Side-chain preferences of a nanobody designed against a YdhG-like protein

The starting design is a 122-residue nanobody modelled against the strands and adjoining loops of a bacterial YdhG-like domain-containing protein, which it meets with all three CDRs and part of its framework.

Target sequence: MNTVKPENVAEYIAGFPKETQLILEQIRTTISKTCPDAEEKISYGMPTFTHRGKVLVHFAAFKNHIGFYATPTGHEAFREEFSRYKTGKGSARFPLDEPMPLDLIDRIVKFRMK

Starting nanobody: DVQLVESGGGLVQPGGSLRLSCAASGFTDDIDFMGWFRQAPGKEREFIGAIDWDLGDPFYAVSEKGRFTISRDNSKNTLYLQMNSLRPEDTAVYYCAAGELDRGRLYRADYWGQGTLVTVSS

Modelled complex:
Amino acid sequence: MNTVKPENVAEYIAGFPKETQLILEQIRTTISKTCPDAEEKISYGMPTFTHRGKVLVHFAAFKNHIGFYATPTGHEAFREEFSRYKTGKGSARFPLDEPMPLDLIDRIVKFRMK
Amino acid sequence: DVQLVESGGGLVQPGGSLRLSCAASGFTDDIDFMGWFRQAPGKEREFIGAIDWDLGDPFYAVSEKGRFTISRDNSKNTLYLQMNSLRPEDTAVYYCAAGELDRGRLYRADYWGQGTLVTVSS
Repeated sequence: MNTVKPENVAEYIAGFPKETQLILEQIRTTISKTCPDAEEKISYGMPTFTHRGKVLVHFAAFKNHIGFYATPTGHEAFREEFSRYKTGKGSARFPLDEPMPLDLIDRIVKFRMK
Repeated sequence: DVQLVESGGGLVQPGGSLRLSCAASGFTDDIDFMGWFRQAPGKEREFIGAIDWDLGDPFYAVSEKGRFTISRDNSKNTLYLQMNSLRPEDTAVYYCAAGELDRGRLYRADYWGQGTLVTVSS
């Protein structure tokens, strides 16, 4: 996919295949419903949501997965739920060919808001 | 302490290629990402791209046109930047950087190498 200079999350999402767009919109909507006051923006080439100056999460689409970044403390707090995914200290892969864990994302955002 | 040492810079003709390396030592458990920035004369430092160090997933600045590829070699604690189809506007000092998200910052590098100069000129 040619890299377009997205200035906002909508433009970022529009640059992907339709199936991936639907998944990205599900994630975006989940975060926005959980934290209506969150600011969404593009930081370092990926959708980023902040609340009162604090990063809640980042996410990005890759060929076969969503990269989800909720910081080491967020990932540690939900270690059991993350155990079925391939993870790093502050990152996780959510496969595109599996149901997106929107309930987990909701709970992580609530945790990060505290 | 984390130390980052870049190498591989030099003079190259337009259309040419270079591979930059960044050797990391003293790496701590706090580092989530390593990445590349560059700074051309008289300009602000510009993000090129980074890699999730644990999982190896690269991502790039939105301005990147697909000419650069970021990769890593975990066995050598080394980050790479493969640059192809180089142009005179790519002339800059290229910096390796490392950082973490858990400081309430967006991809802000906490550690920097000293830089390696890339000059693209006929």

All structures and binding effects described here are computational estimates that experiments have yet to confirm. Residues are numbered sequentially along each chain, without an antibody scheme.

In CDR2, Asp52, Asp54 and Asp57 face the target's Ser91, Lys89 and Arg93, respectively, while Leu55 rests beside its Thr87 and Gly88. The nanobody's Phe33 meets the target's Tyr69, framework residues Phe37 and Phe47 meet its Tyr44, and CDR3 reaches its His58 and Thr71. Each variant is made from, and compared with, the best design so far, called the incumbent. Mutated residues always belong to the nanobody, and their contact partners to the target.

The first variant has serine in place of Asp57 and threonine in place of Pro58. Asp57 lies against the target's Phe62, hydrogen-bonds to His65 and forms a salt bridge with Arg93, while Pro58 grazes Phe62. The pair is predicted to diminish binding. The variant cannot be placed reliably on the target; loss of the carboxylate is a plausible cause, though the mutations are not separated.

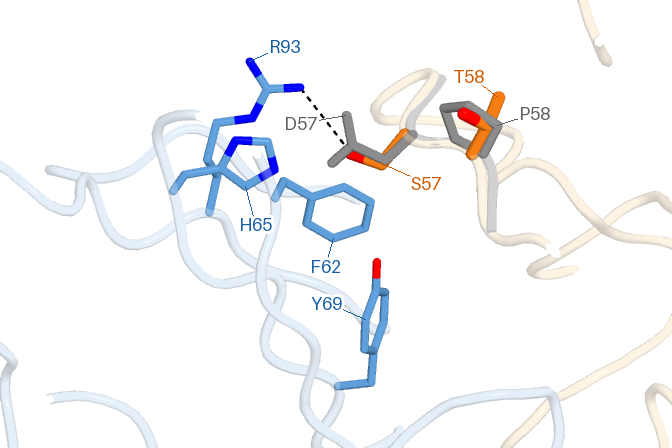
Serine in place of Asp57 and threonine in place of Pro58, with old side chains gray, new ones orange, and target residues including Phe62, His65 and Arg93 blue. The close-ups each come from a single predicted structure, whose polar contacts are dashed; the text counts only contacts that most of the models share.

Next, tryptophan in place of the same Asp57 accompanies methionine in place of Arg108, a CDR3 residue without a steady partner. This variant comes out behind in the prediction. Its orientation is uncertain, but a bulky, neutral indole would be unable to pair with the charge of Arg93 as aspartate does.

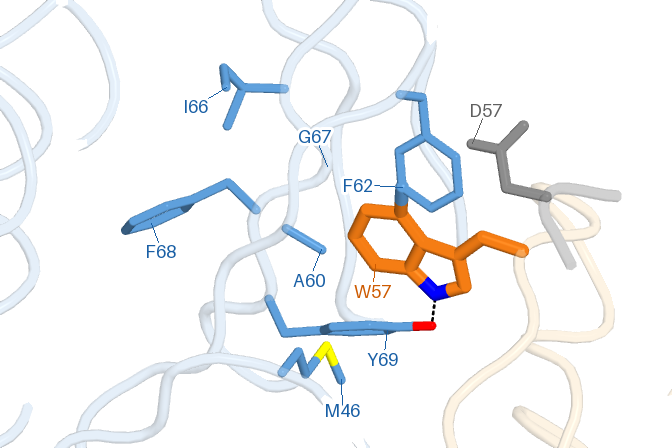
Tryptophan in place of Asp57, with the target's Met46, Phe62 and Tyr69.

Serine in place of Asp29 and lysine in place of Asp54 alter two partners of the target's Lys89. Asp29 hydrogen-bonds to it through the nanobody backbone; Asp54 bonds to its backbone, pairs with its charge and touches Gly88. The mutations are predicted to be tolerated, with no clear gain, and are not kept. Ser29 only brushes Lys89, and Lys54 retains just Gly88, suggesting that this salt bridge is dispensable.

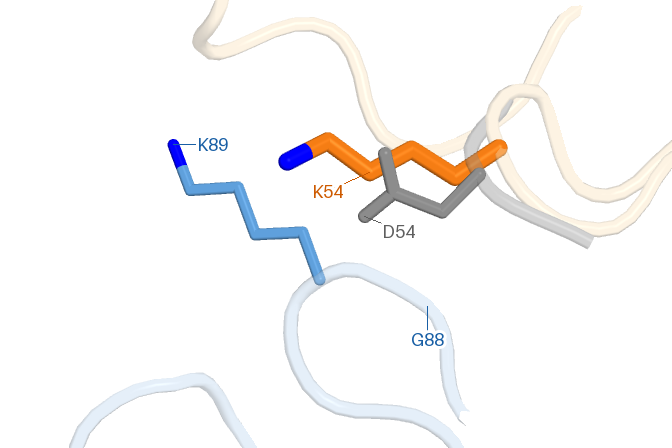
Lysine in place of Asp54, beside the target's Gly88 and Lys89.

Lysine in place of Asp54 is then paired with isoleucine in place of Leu55, which contacts the target's Thr87, Gly88 and Ser91. The combination is predicted to be damaging, and no dependable arrangement emerges. Since Lys54 is tolerated in the preceding variant, suspicion falls on isoleucine, whose branch near the backbone may fit this loop poorly.

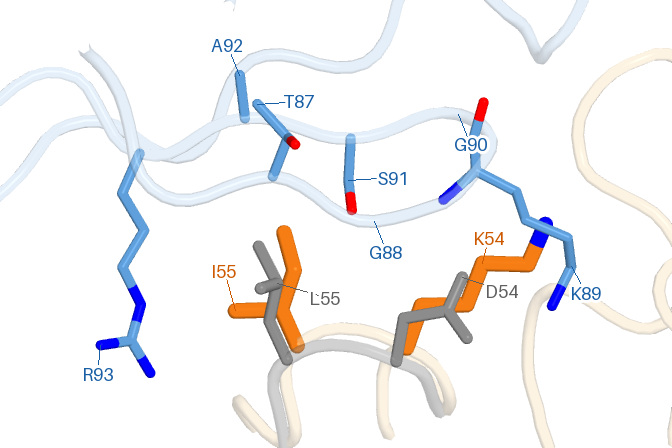
Isoleucine in place of Leu55 and lysine in place of Asp54, overlaid on the earlier pose beside target residues Thr87 to Arg93.

Another variant carries threonine in place of Pro58, at the edge of the target's Phe62, and asparagine in place of Asp102, which touches Thr71 and Pro72 and hydrogen-bonds to Thr73. It is predicted to boost binding greatly and becomes the incumbent. Thr58 remains peripheral, Asn102 keeps Thr71, and the nanobody's Phe59 gains contact with Tyr69. Removing the charge at 102 may be what helps, although neither mutation is tested alone.

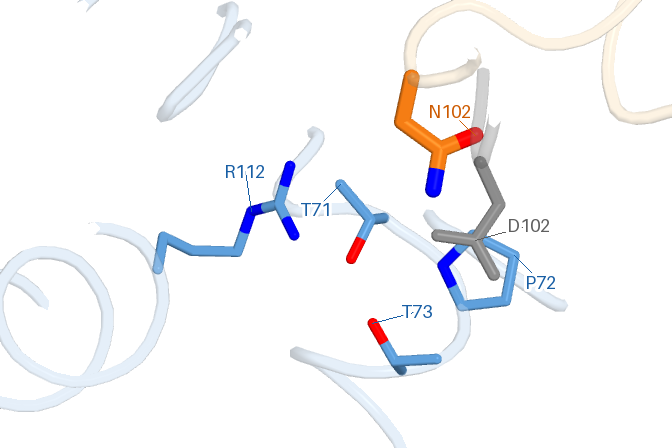
Asparagine in place of Asp102, near the target's Thr71, Pro72 and Thr73.

On this background come leucine in place of Phe59, which lies against the target's Met46, Phe62 and Tyr69, and aspartate in place of Glu100, which has no lasting contact. The pair is predicted to be advantageous and is carried forward. Leu59 keeps Met46, but the contacts do not explain the gain or show which mutation supplies it.

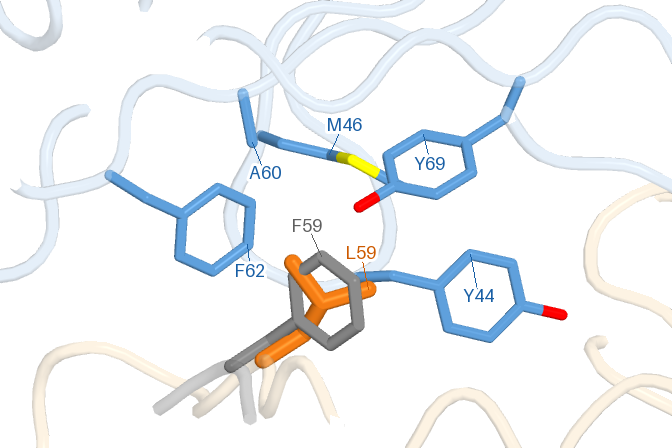
Leucine in place of Phe59, with the target's Met46, Phe62 and Tyr69.

Methionine in place of Asn102 is tested alone. In the incumbent, this CDR3 asparagine touches the target's Val55 and Thr71 and hydrogen-bonds to His58. The variant comes out ahead in the prediction and takes over as incumbent. Met102 nestles among Tyr44, Met46, His58 and Tyr69, with a backbone hydrogen bond to His58, and the nanobody's Leu106 gains Val55. A flexible, nonpolar chain probably suits this largely aromatic patch better than a short amide.

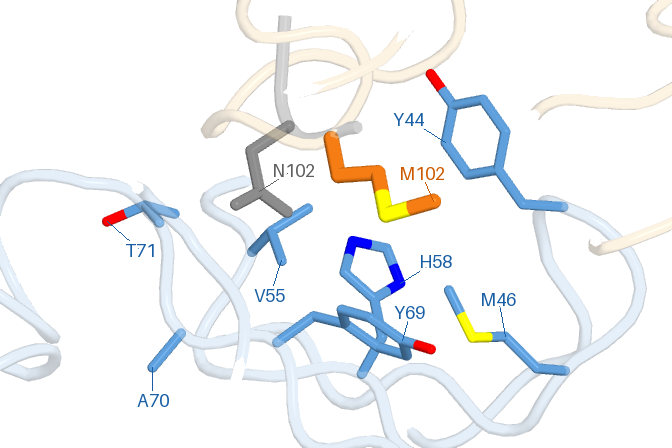
Methionine in place of Asn102, among the target's Tyr44, Met46, His58 and Tyr69.

Phenylalanine in place of Leu59 and aspartate in place of Met102 restore two starting residues. Leu59 now touches the target's Met46 and Tyr69, both shared with Met102. The pair is predicted to diminish binding sharply. Phe59 adds Phe62, while Asp102 bonds to His58 and touches Thr71 but gives up Tyr44, Met46 and Tyr69. That lost nonpolar contact likely accounts for part of the decline.

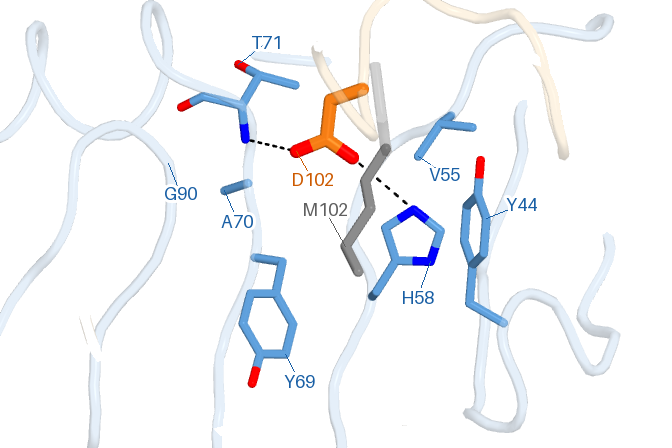
Aspartate in place of Met102, with the target's Tyr44, His58, Tyr69 and Thr71.

Tyrosine in place of Asp57, the partner of the target's Phe62, His65 and Arg93, is combined with methionine in place of Thr58, which skims Phe62. The variant falls far behind in the prediction and has no well-defined position on the target. A neutral ring is presumably a poor substitute for a compact acid beside Arg93, though Met58 may contribute.

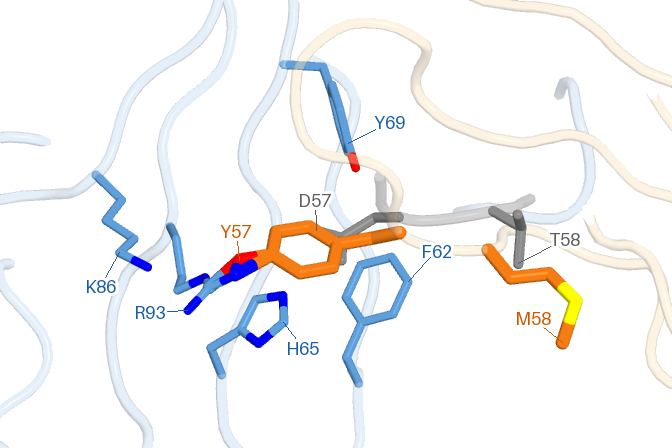
Tyrosine in place of Asp57 and methionine in place of Thr58, near the target's Phe62, His65 and Arg93.

The next mutation is aspartate in place of Leu55. In the incumbent, the leucine lies along the target's Lys86, Thr87 and Arg93, and its backbone bonds to Arg93. The change is predicted to be severely damaging, leaving the binding geometry unresolved. Despite the positive charges nearby, the site may need a nonpolar group against the hydrocarbon stems of lysine and arginine.

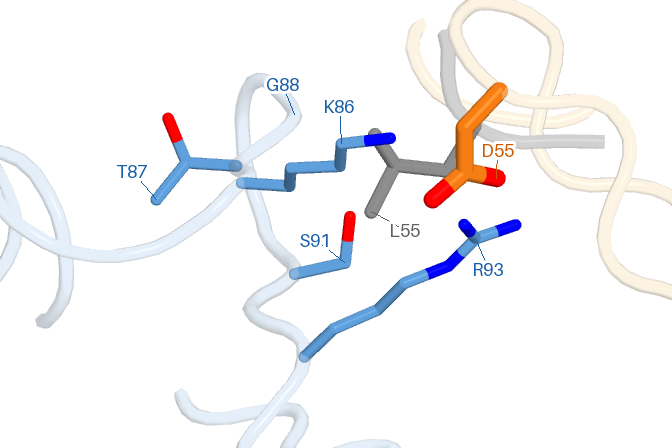
Aspartate in place of Leu55, superimposed on the earlier pose with the target's Lys86, Thr87 and Arg93.

Glutamate in place of Ile31 comes with serine in place of Leu106. Ile31 just reaches the target's Lys89, whereas Leu106 rests on Ser43, Tyr44 and Val55. Together they are predicted to diminish binding. Ser106 has no stable partner, and the nanobody's Tyr107 loses its backbone bond to Tyr44. Serine may be too small and polar to anchor this part of CDR3, but Glu31 could share responsibility.

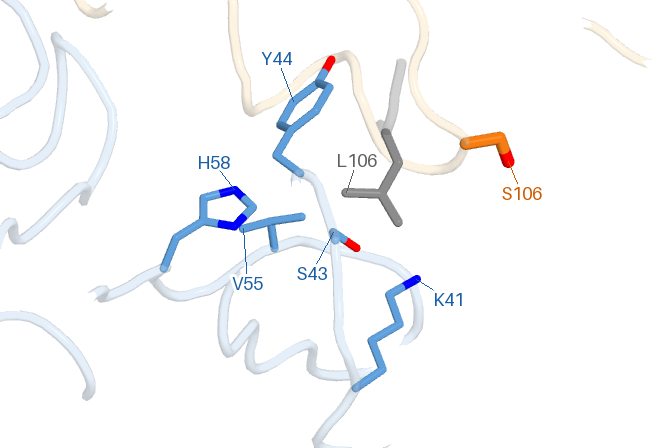
Serine in place of Leu106, with the target's Ser43, Tyr44 and Val55.

A further variant has arginine in place of Phe33, which meets the target's Tyr69, and glutamate in place of Asp54, which engages Gly88 and Lys89. It comes out far behind in the prediction, with no trustworthy placement. Because glutamate preserves the charge at 54, losing the ring at 33 seems the likelier cause.

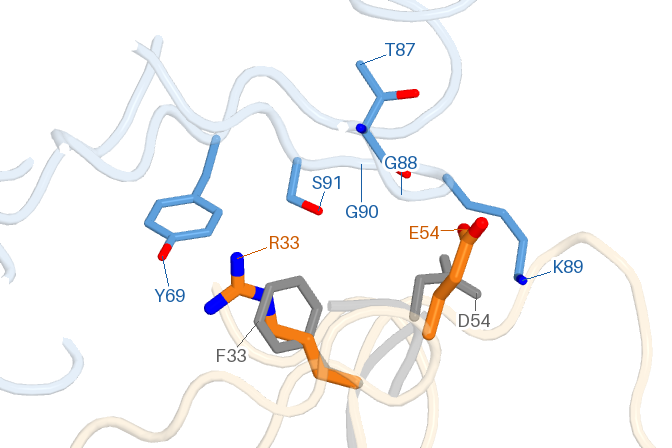
Arginine in place of Phe33 and glutamate in place of Asp54, laid onto the earlier pose near the target's Tyr69, Gly88 and Lys89.

Aspartate in place of Ile31 changes only that marginal neighbour of the target's Lys89. It is predicted to be damaging. Asp31 touches Lys89 just as lightly and forms no salt bridge, so the contacts leave the loss unexplained.

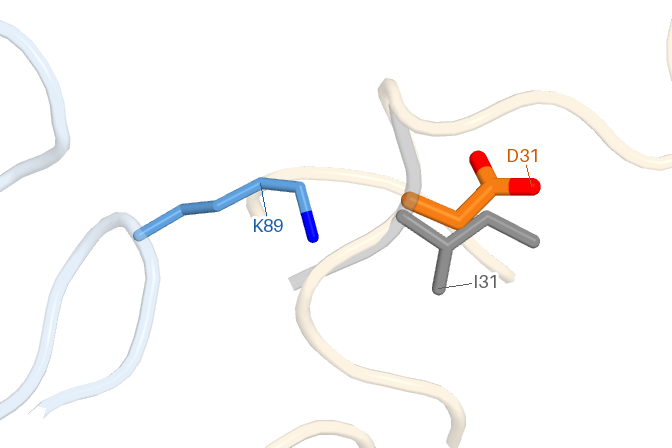
Aspartate in place of Ile31, beside the target's Lys89.

Threonine in place of Phe33 alters the CDR1 partner of the target's Tyr69 on its own. The mutation is predicted to diminish binding greatly. The complex is too uncertain to assign new contacts, but a small, polar side chain probably cannot replace the broad contact between two rings.

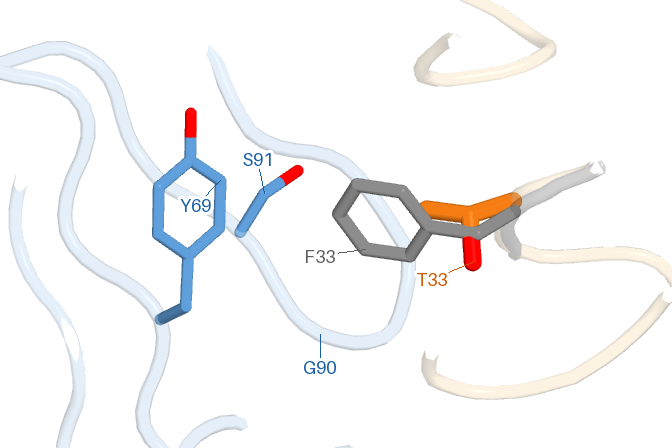
Threonine in place of Phe33, overlaid on the earlier pose with the target's Tyr69, Gly90 and Ser91.

In CDR3, tyrosine in place of Met102 is joined by glycine in place of Arg103. Met102 occupies the patch around the target's His58, and Arg103 brushes Val55 and Thr71. This variant comes out behind in the prediction. Tyr102 merely grazes Tyr44, Gly103 grazes Val55, and the nanobody's Leu106 loses Ser43 and Val55. The rigid ring may not fit where methionine bends, or glycine may loosen the loop.

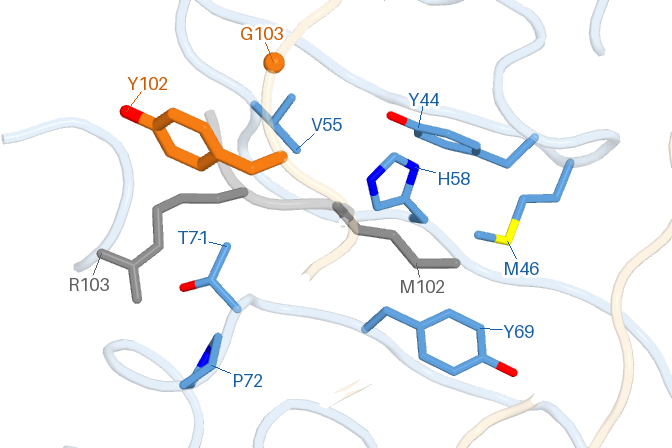
Tyrosine in place of Met102 and glycine in place of Arg103, with the target's Tyr44, Val55, His58 and Thr71.

Tyrosine in place of Leu55 enlarges the side chain lying along the target's Lys86, Thr87 and Arg93. It is predicted to be strongly damaging. Tyr55 keeps those neighbours and hydrogen-bonds to the backbone of Thr87 and Gly88, but the nanobody shifts, its Asp52 losing the bond to Ser91 and its Asp54 the salt bridge to Lys89. Accommodating the ring appears to cost more than the new bonds return.

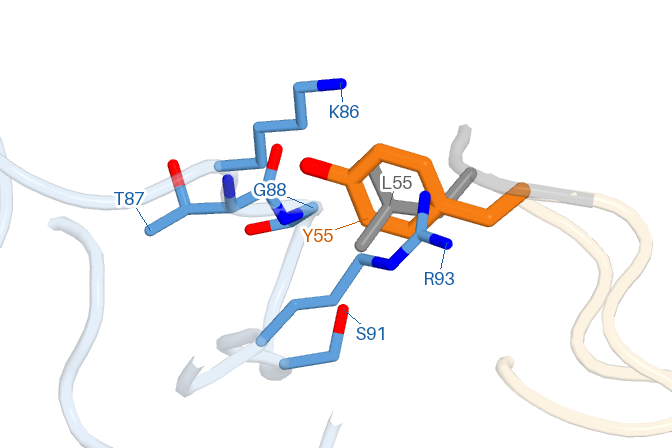
Tyrosine in place of Leu55, beside the target's Lys86, Thr87, Gly88 and Arg93.

Threonine in place of Asp57, still paired with the target's His65 and Arg93, is combined with methionine in place of Arg108, now at the fringe of Tyr44. The variant lands far behind in the prediction and settles into no reliable orientation. The missing carboxylate is again the likely reason, although an effect of Met108 cannot be excluded.

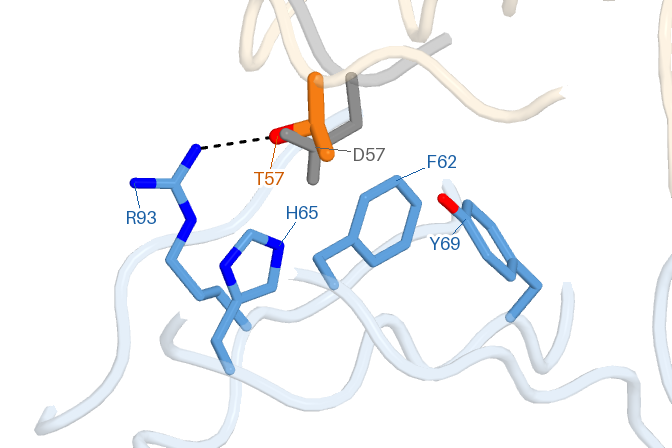
Threonine in place of Asp57, near the target's Phe62, His65 and Arg93.

The best design overall therefore carries Thr58, Leu59, Asp100 and Met102. It comes out far ahead of the start in the prediction, and its interface is modelled with confidence.

Final nanobody: DVQLVESGGGLVQPGGSLRLSCAASGFTDDIDFMGWFRQAPGKEREFIGAIDWDLGDTLYAVSEKGRFTISRDNSKNTLYLQMNSLRPEDTAVYYCAAGDLMRGRLYRADYWGQGTLVTVSS

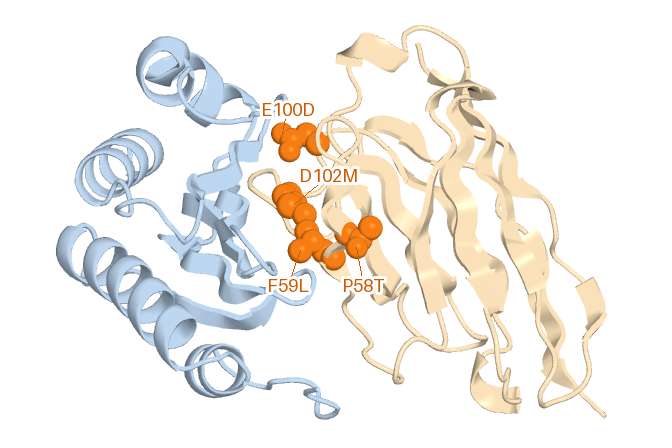
The final complex, with the target pale blue, the nanobody pale orange and the side chains that differ from the start as orange spheres.

The predictions favor a binder that covers the target's Tyr44, Met46, His58 and Tyr69 with well-fitting nonpolar side chains. Flexible methionine at 102 and aromatic phenylalanine at 33 have the clearest support, while leucines at 59 and 106 are supported only by paired mutations. Beside the target's Arg93, the predictions favor leucine at 55 and aspartate at 57, although the latter is never changed alone. The salt bridge from Asp54 appears less important. They disfavor an acid at 31, 55 or 102, a bulky ring at 55 and probably at 57 and 102, and a polar substitute for Phe33. On this surface, a nearby positive charge or an extra hydrogen bond seems to count for little unless the side chain also fits.